Mutations in a minibinder against a Sutterellaceae addiction module antidote protein

The starting design was a 73-residue minibinder with three helices and a short N-terminal strand. It had no reliable placement on its target, an addiction module antidote protein from Sutterellaceae. All structures and binding effects here were computed from modelled interfaces, not measured.

Target sequence: MSNEKLSYKGYEGSVEVSPDGRFTGKVLDIRCGLIYEGLTLVELQDAFQSVIDAYLDYCSNESIRAEKPSSFPDVLNTKLCKPYDAVDFLESKEDYALYLQSCFEEDPGDGSLIKSAILDIAKAKGMAEVARESGLTREGLYKALGPAGNPKFGTVTKILSALGIELRPIVAPQIKTA

Starting design: PYYFPNPNEPGITAQDYVEAYEEVLKDYPDDPLLQEALQYYQEAADNGASEEEVKALMEEMKYIQFKLYVRSR

Predicted complex (target, then binder):
Amino acid sequence: MSNEKLSYKGYEGSVEVSPDGRFTGKVLDIRCGLIYEGLTLVELQDAFQSVIDAYLDYCSNESIRAEKPSSFPDVLNTKLCKPYDAVDFLESKEDYALYLQSCFEEDPGDGSLIKSAILDIAKAKGMAEVARESGLTREGLYKALGPAGNPKFGTVTKILSALGIELRPIVAPQIKTA
Amino acid sequence: PYYFPNPNEPGITAQDYVEAYEEVLKDYPDDPLLQEALQYYQEAADNGASEEEVKALMEEMKYIQFKLYVRSR
């Protein structure tokens, strides 16, 4: 018996779990019998949103005022956006290189952004895999790349090699005025 | 912090990216890369871009999102 509720466009929906582990639900506080189901919570949420969209489309097409819930709950209806996290976008070694390059360009000169970027890339690839390939324990990798870490350059090059990244020198542009 | 759509979430539209870039441009009104990115997403929104087209455009503009993230840290 779950007390969780789904919310979408001002409507709420129930979440029920069948003994076989399937999810079902119905839209609350309206007379229209709108039901939905899914094998996972993600599928259930998608079905909930779909049934409400279909209901609203039906009402619009039939020139019927859509029934609104008897109570109007607070609904977090941010359009599937969430705070940006670079780790979610680091999918390929090409992405790793682009991200790290951006951090080199923006680093204030103390390497802080570069170290943070390497940690983000290691998380995206897999901390356990990166630690193994760089000759570190997972805890050692977190310590080296964490905010208080001050890894030796040799450690940094081992980690970069594990990420598939080579450093190449280039001639710096004229002294930036920032 | 800037609030950007995650392209791996279903239902993300070109308009969602337009709104995100408009917010960033309040802080960087003269940045030509950000202006260009907004223009591409605006054109996609105007043309009714599909979810797949929006995702492809995001991939082309990914380096701009990385730069914004770095600057916001």

Were the binder to take on p.Phe66Val and p.Lys67Tyr, the predicted result would be essentially no change in binding. Both sites lay in helix 3, but neither design docked convincingly enough to compare contacts. The starting design was retained.

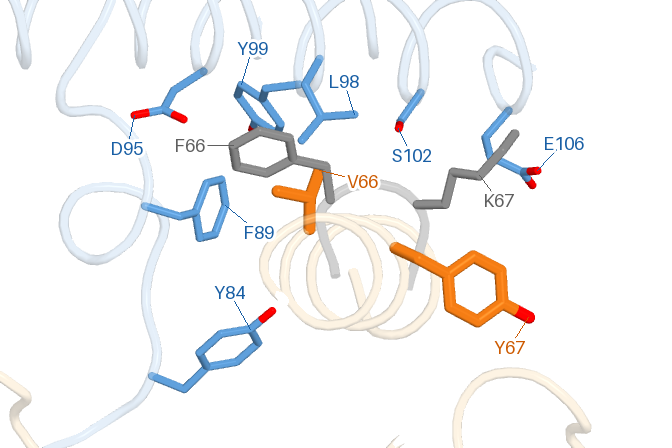
Binder p.Phe66Val and p.Lys67Tyr, old side chains gray and new ones orange, with target Phe89, Tyr99 and Glu106 in blue. Here and below, any dashes link polar atoms that lie close in one sampled model; the text follows the consensus of the predictions, so the two can differ.

Bearing p.Phe66Leu and p.Lys67Asn, the binder was predicted to bind less strongly. It gave up an aromatic ring and a positive charge, but with its placement still uncertain, no contact could explain the decline. The mutant was dropped.

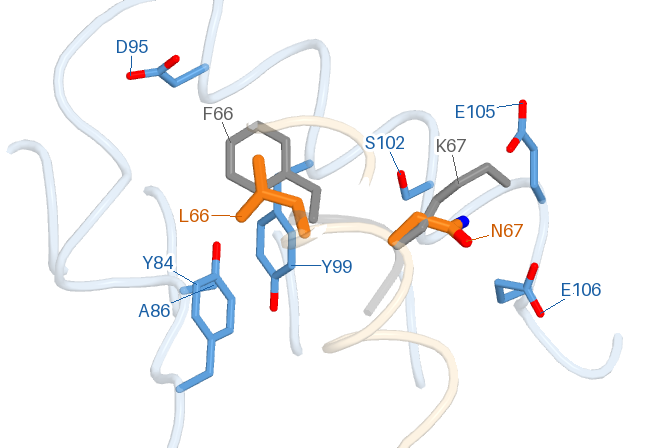
Binder p.Phe66Leu and p.Lys67Asn with target Tyr99, Glu105 and Glu106.

In the presence of p.Ile12Gly and p.Asp16Leu, modelled binding appeared diminished. A loop lost a hydrophobic side chain and helix 1 gained one. Again there was no dependable interface to interpret, and neither mutation was kept.

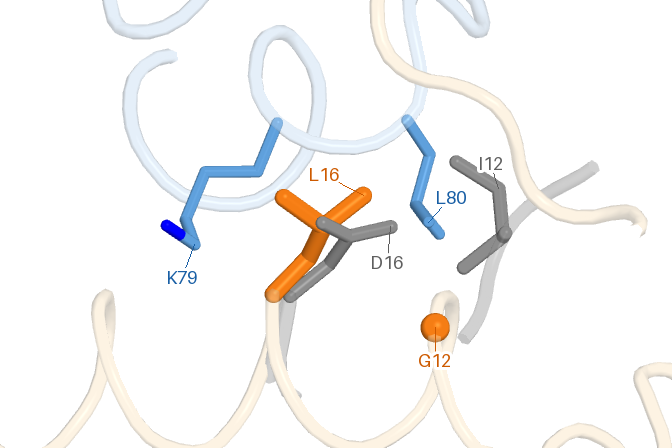
Binder p.Ile12Gly and p.Asp16Leu with target Lys79 and Leu80, the old binder overlaid on the new pose.

Predicted binding of the p.Phe4Met and p.Val70Ala mutant outperformed the starting design. A defined pose emerged. In the binder's strand, Met4 formed a backbone hydrogen bond with target Lys82 and rested against target Tyr84. In helix 3, Ala70 lay against target Cys103 and Glu106. A smaller side chain may have let that helix approach more closely, though the mutations were not tested separately. This became the best design so far.

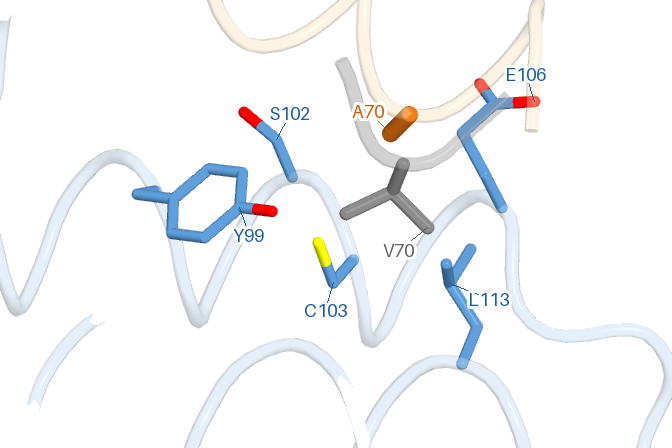
Binder p.Val70Ala with target Ser102, Cys103 and Glu106.

In the p.Glu19Ala and p.Asp46Glu mutant, computed recognition of the target was about the same. Ala19 in helix 1 touched target Leu76, where the glutamate had found no stable partner, while position 46 in helix 2 stayed unengaged. The small new contact brought no evident benefit, and the pair was left behind.

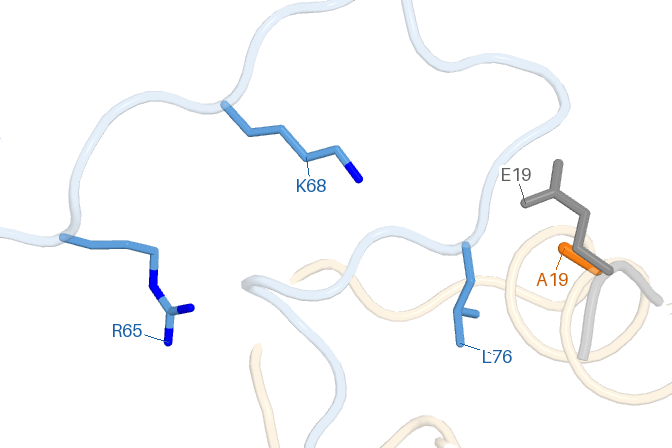
Binder p.Glu19Ala with target Arg65, Lys68 and Leu76.

Adopting p.Tyr3Phe and p.Gln65Val was expected to leave binding roughly unchanged. The binder's ring at position 3 moved from target Cys81, Lys82 and Pro83 to Lys79 and Leu80. Val65 in helix 3 kept the contact with target Tyr84 and added Phe89, but binder Lys67 lost its salt bridge to target Glu106. Gains and losses may have cancelled. Neither mutation was retained.

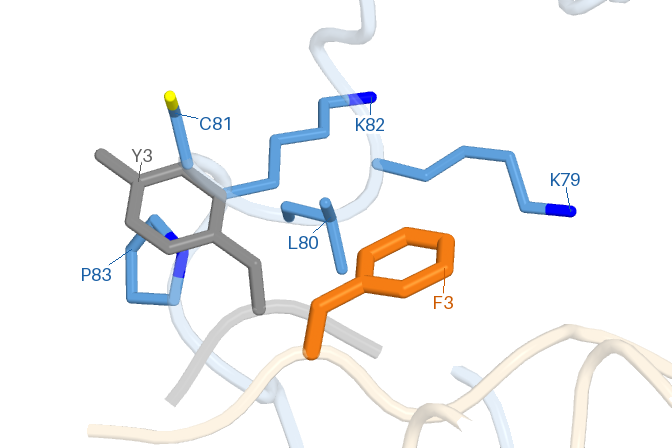
Binder p.Tyr3Phe beside the target stretch from Lys79 to Pro83.

Carrying p.Glu9Pro and p.Phe66Val, the binder was predicted to bind more weakly. Its pose became uncertain again. Loop residue Glu9 had only grazed target Lys79, whereas Phe66 had nestled among target Ala86, Phe89, Leu90, Asp95, Leu98 and Tyr99. Valine probably could not fill this largely hydrophobic site, a cost perhaps hidden earlier when there was no settled pose to lose. Proline may also have strained the loop. The mutant was discarded.

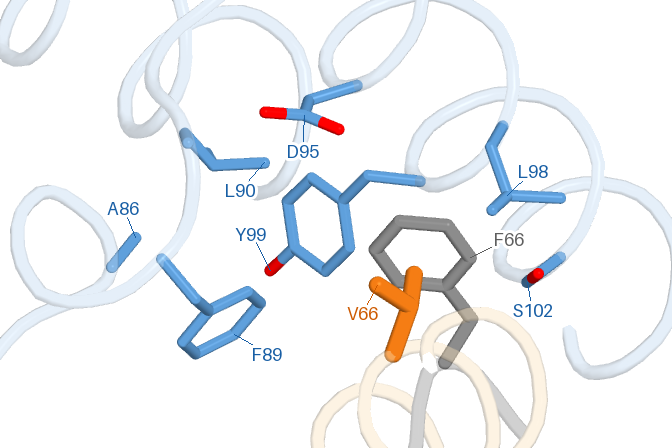
Binder p.Phe66Val among target Phe89, Leu90, Leu98 and Tyr99.

With p.Tyr2Trp and p.Met4Tyr present, modelled binding appeared enhanced. Binder positions 2 and 4 kept their backbone hydrogen bonds to target Tyr84 and Lys82, respectively, and position 4 still leaned on Tyr84. Nearby, binder Asn6 gained a backbone hydrogen bond to target Leu80 and contact with Lys82, and binder Tyr3 reached target Leu76, although binder Asn8 lost a hydrogen bond to target Glu91. The larger side chains may have seated the strand better. Both mutations were carried forward.

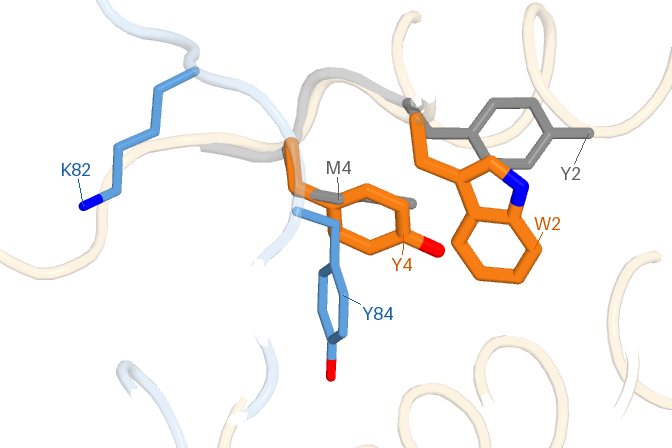
Binder p.Tyr2Trp and p.Met4Tyr with target Lys82 and Tyr84, the old binder overlaid on the new pose.

Computed binding of the p.Gly11Val and p.Gln15Glu mutant underperformed the best design so far. Loop position 11 lost its faint contact with target Leu80, as did helix 1 position 15 with target Lys68. Binder Pro5 also parted from target Cys81, and binder Lys62 and Gln65 stopped packing against target Phe89. These indirect losses seemed to outweigh a new contact between binder Phe66 and target Ala86. The pair was dropped.

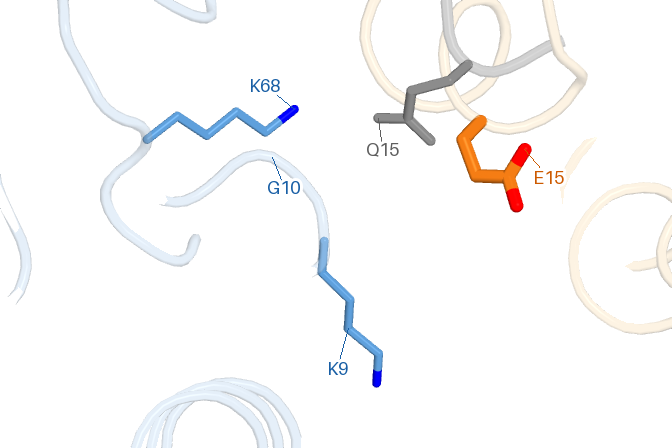
Binder p.Gln15Glu with target Lys9, Gly10 and Lys68.

In the p.Glu23Leu and p.Lys62His mutant, predicted recognition was far poorer. Lys62 in helix 3 had lain against target Phe89, hydrogen-bonded to its backbone and formed salt bridges with target Glu91 and Asp95. The shorter, mostly neutral histidine offered only a hydrogen bond to Asp95, and the pose shifted. Position 23 in helix 1 lost just a glancing contact with target Asp74, so losing the lysine seemed the likelier cause. Neither mutation was kept.

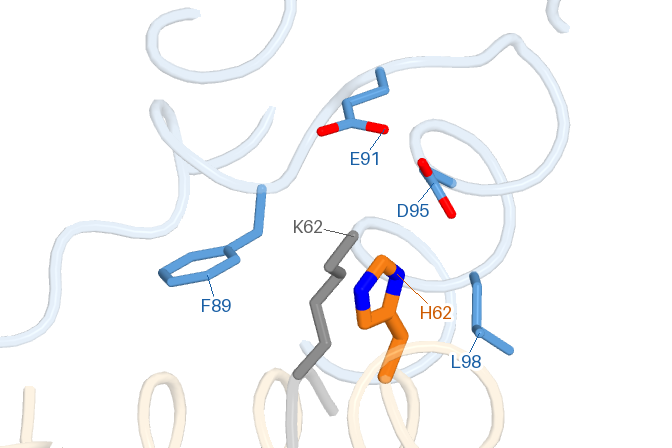
Binder p.Lys62His with target Phe89, Glu91 and Asp95.

Were the binder to acquire p.Met58Leu and p.Lys67Glu, the expected result would be weaker binding. In helix 3, Leu58 failed to maintain the methionine's contact with target Phe89. Glu67 hydrogen-bonded to target Ser102, but replaced a salt bridge to target Glu105 with a negative charge close to Glu105 and Glu106. Binder Tyr3 also left target Leu76. Repulsion and lost packing could both have contributed, and the mutant was set aside.

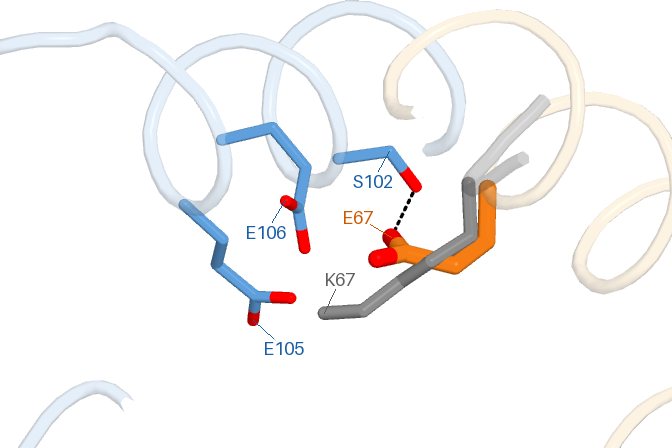
Binder p.Lys67Glu with target Ser102, Glu105 and Glu106.

Bearing p.Glu22Asp and p.Arg73Ser, the binder had about the same predicted affinity. Its terminal Arg73 had hydrogen-bonded to target Tyr99 and Ser116, lain along Leu113 and paired with Asp120, while serine merely brushed Leu113. In helix 1, however, Asp22 formed salt bridges with target Arg65 and Lys68, where glutamate had scarcely reached Lys68. One change may have offset the other. Binder Tyr3 again left target Leu76, and the pair was not adopted.

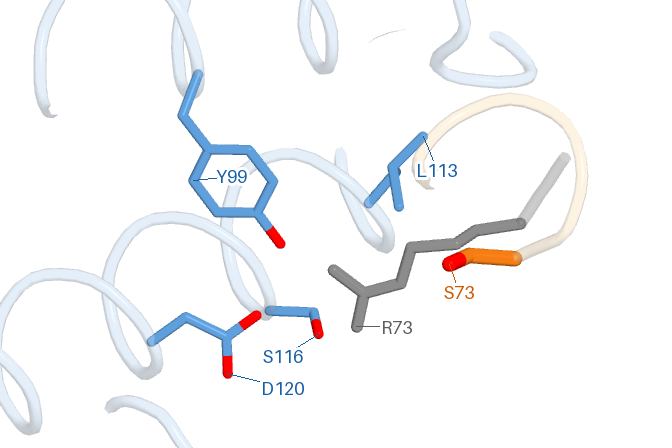
Binder p.Arg73Ser with target Tyr99, Leu113, Ser116 and Asp120.

In the presence of p.Asn6Asp and p.Glu19Leu, computed binding appeared enhanced. Loop residue Asp6 preserved the asparagine's contacts and added a salt bridge to target Lys82. Leu19 spread across target Pro73, Asp74, Val75 and Leu76, where glutamate had only skimmed Leu76. Binder Glu9 gained contact with target Leu80, and binder Gln15 hydrogen-bonded to the backbone of target Pro73, though binder Tyr3 lost target Leu76. Leucine plausibly covered a patch that alanine had been too small for, but its share of the gain was not isolated. This became the best design so far.

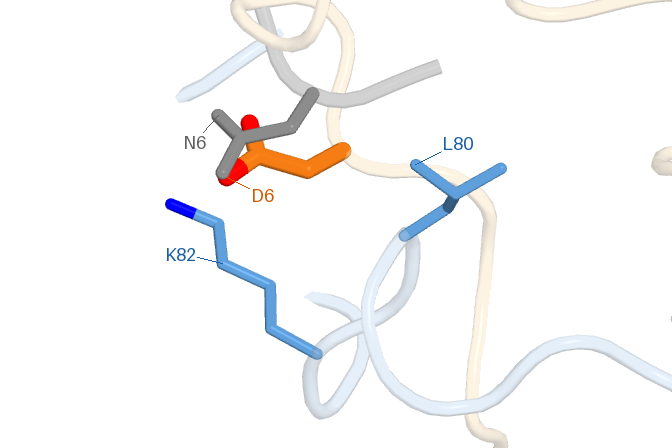
Binder p.Asn6Asp with target Leu80 and Lys82.

Predicted binding of the p.Tyr3Phe and p.Tyr4Phe mutant fell far below the best design so far. Each mutation removed only a hydroxyl. Binder Phe3 kept the tyrosine's contacts, while Phe4 held target Lys82 and Tyr84 but lost Phe89. Binder Gln65 exchanged its hydrogen bond to target Tyr84 for one involving backbone, and binder Tyr69 met target Asp85. The earlier tolerance of p.Tyr3Phe pointed tentatively to position 4, but these modest changes did not explain so large a drop. Both tyrosines stayed.

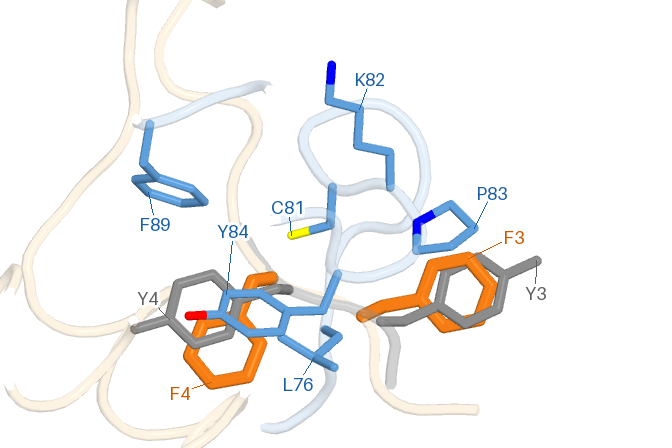
Binder p.Tyr3Phe and p.Tyr4Phe with target Cys81, Lys82, Pro83, Tyr84 and Phe89.

In the p.Ala20Ile and p.Gly48Glu mutant, modelled recognition was much poorer. Ile20 in helix 1 made fuller contact with target Leu76, while loop position 48 lost a marginal contact with target Lys9. Binder Gly11 and Asp16 engaged target Lys79, but binder Glu9 and Ile12 left target Leu80, and binder Gln15 left target Phe72. Extra bulk may have disturbed this region, or the loop may have needed glycine's flexibility. The mutant was discarded.

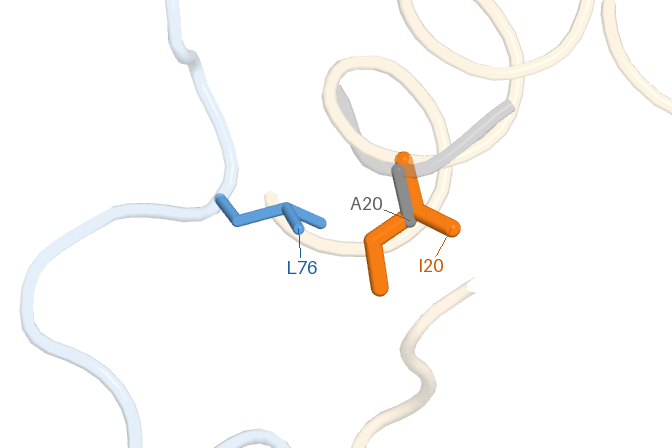
Binder p.Ala20Ile with target Leu76, the old binder overlaid on the new pose.

Taking on p.Glu9Lys and p.Asp30Asn was predicted to improve binding. The contacts did not show why. Binder Lys9 lay against target Leu80 as glutamate had, loop position 30 remained without a stable partner, and binder Leu19 lost target Pro73. A less negative binder might suit the acidic residues around the site. Both mutations were carried forward.

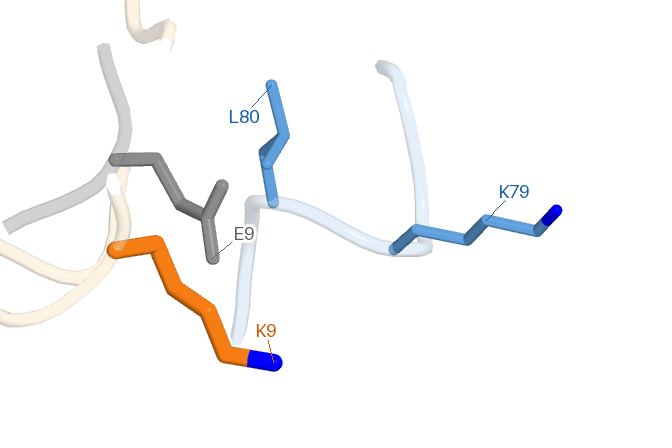
Binder p.Glu9Lys with target Lys79 and Leu80.

Bearing p.Trp2Tyr and p.Tyr4Met, the binder was predicted to bind less strongly. The backbone hydrogen bonds at both positions survived, but Met4 lacked the tyrosine's contact with target Phe89. Binder Gln65 again switched to a backbone hydrogen bond with target Tyr84, and new contacts from binder Phe66 and Tyr69 to target Ala86 and Asp85 apparently did not compensate. This reversal supported the earlier gain from Trp2 and Tyr4 as a pair, and both stayed.

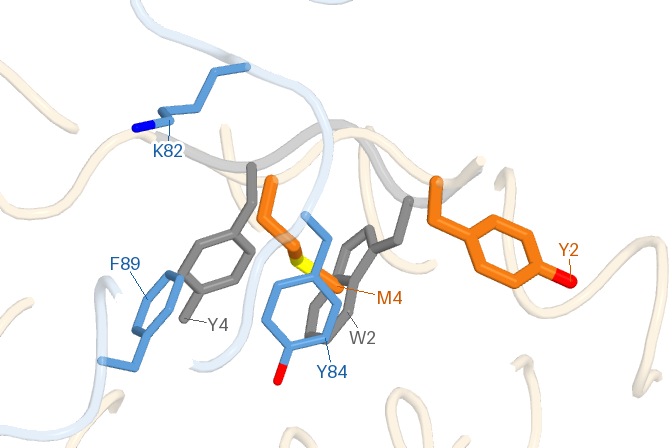
Binder p.Trp2Tyr and p.Tyr4Met with target Lys82, Tyr84 and Phe89.

The best design overall carried p.Tyr2Trp, p.Phe4Tyr, p.Asn6Asp, p.Glu9Lys, p.Glu19Leu, p.Asp30Asn and p.Val70Ala. Its predicted binding was far better than that of the starting design, and its interface was modelled with confidence.

Final design: PWYYPDPNKPGITAQDYVLAYEEVLKDYPNDPLLQEALQYYQEAADNGASEEEVKALMEEMKYIQFKLYARSR

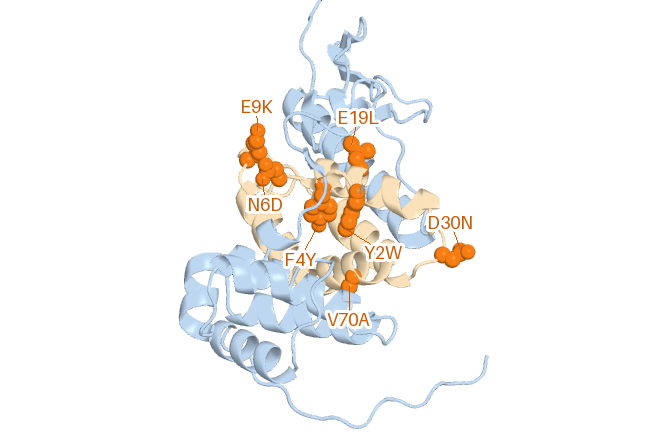
The final complex, target pale blue and binder pale orange, with side chains that differ from the start as orange spheres.

The predictions favored a binder that engaged this target with both an extended segment and a helix, although paired mutations left individual preferences as inferences. Binder positions 2, 4 and 6 paired their backbones with target Tyr84, Lys82 and Leu80, and did best with tryptophan at 2 and tyrosine at 4. Leucine at 19, covering target Asp74 to Leu76, was favored together with aspartate at 6, though in the final model that aspartate lacked its salt bridge and sat near target Asp88.

Along helix 3, the models favored Met58 against target Phe89, a large aromatic at 66 for the hydrophobic site around target Leu90 and Tyr99, and a small residue at 70. Long, positive side chains suited the target's acids: binder Lys62 at Asp95, binder Lys67 and Arg71 around Glu105 and Glu106, and the binder's terminal Arg73 at Asp120, though a mutant lacking that arginine held level while gaining salt bridges elsewhere. The predictions argued against histidine at binder position 62, a smaller side chain at 66, an acid at 67, removing both strand hydroxyls, and the tested pairs that replaced binder Gly11, Ile12 or Gly48.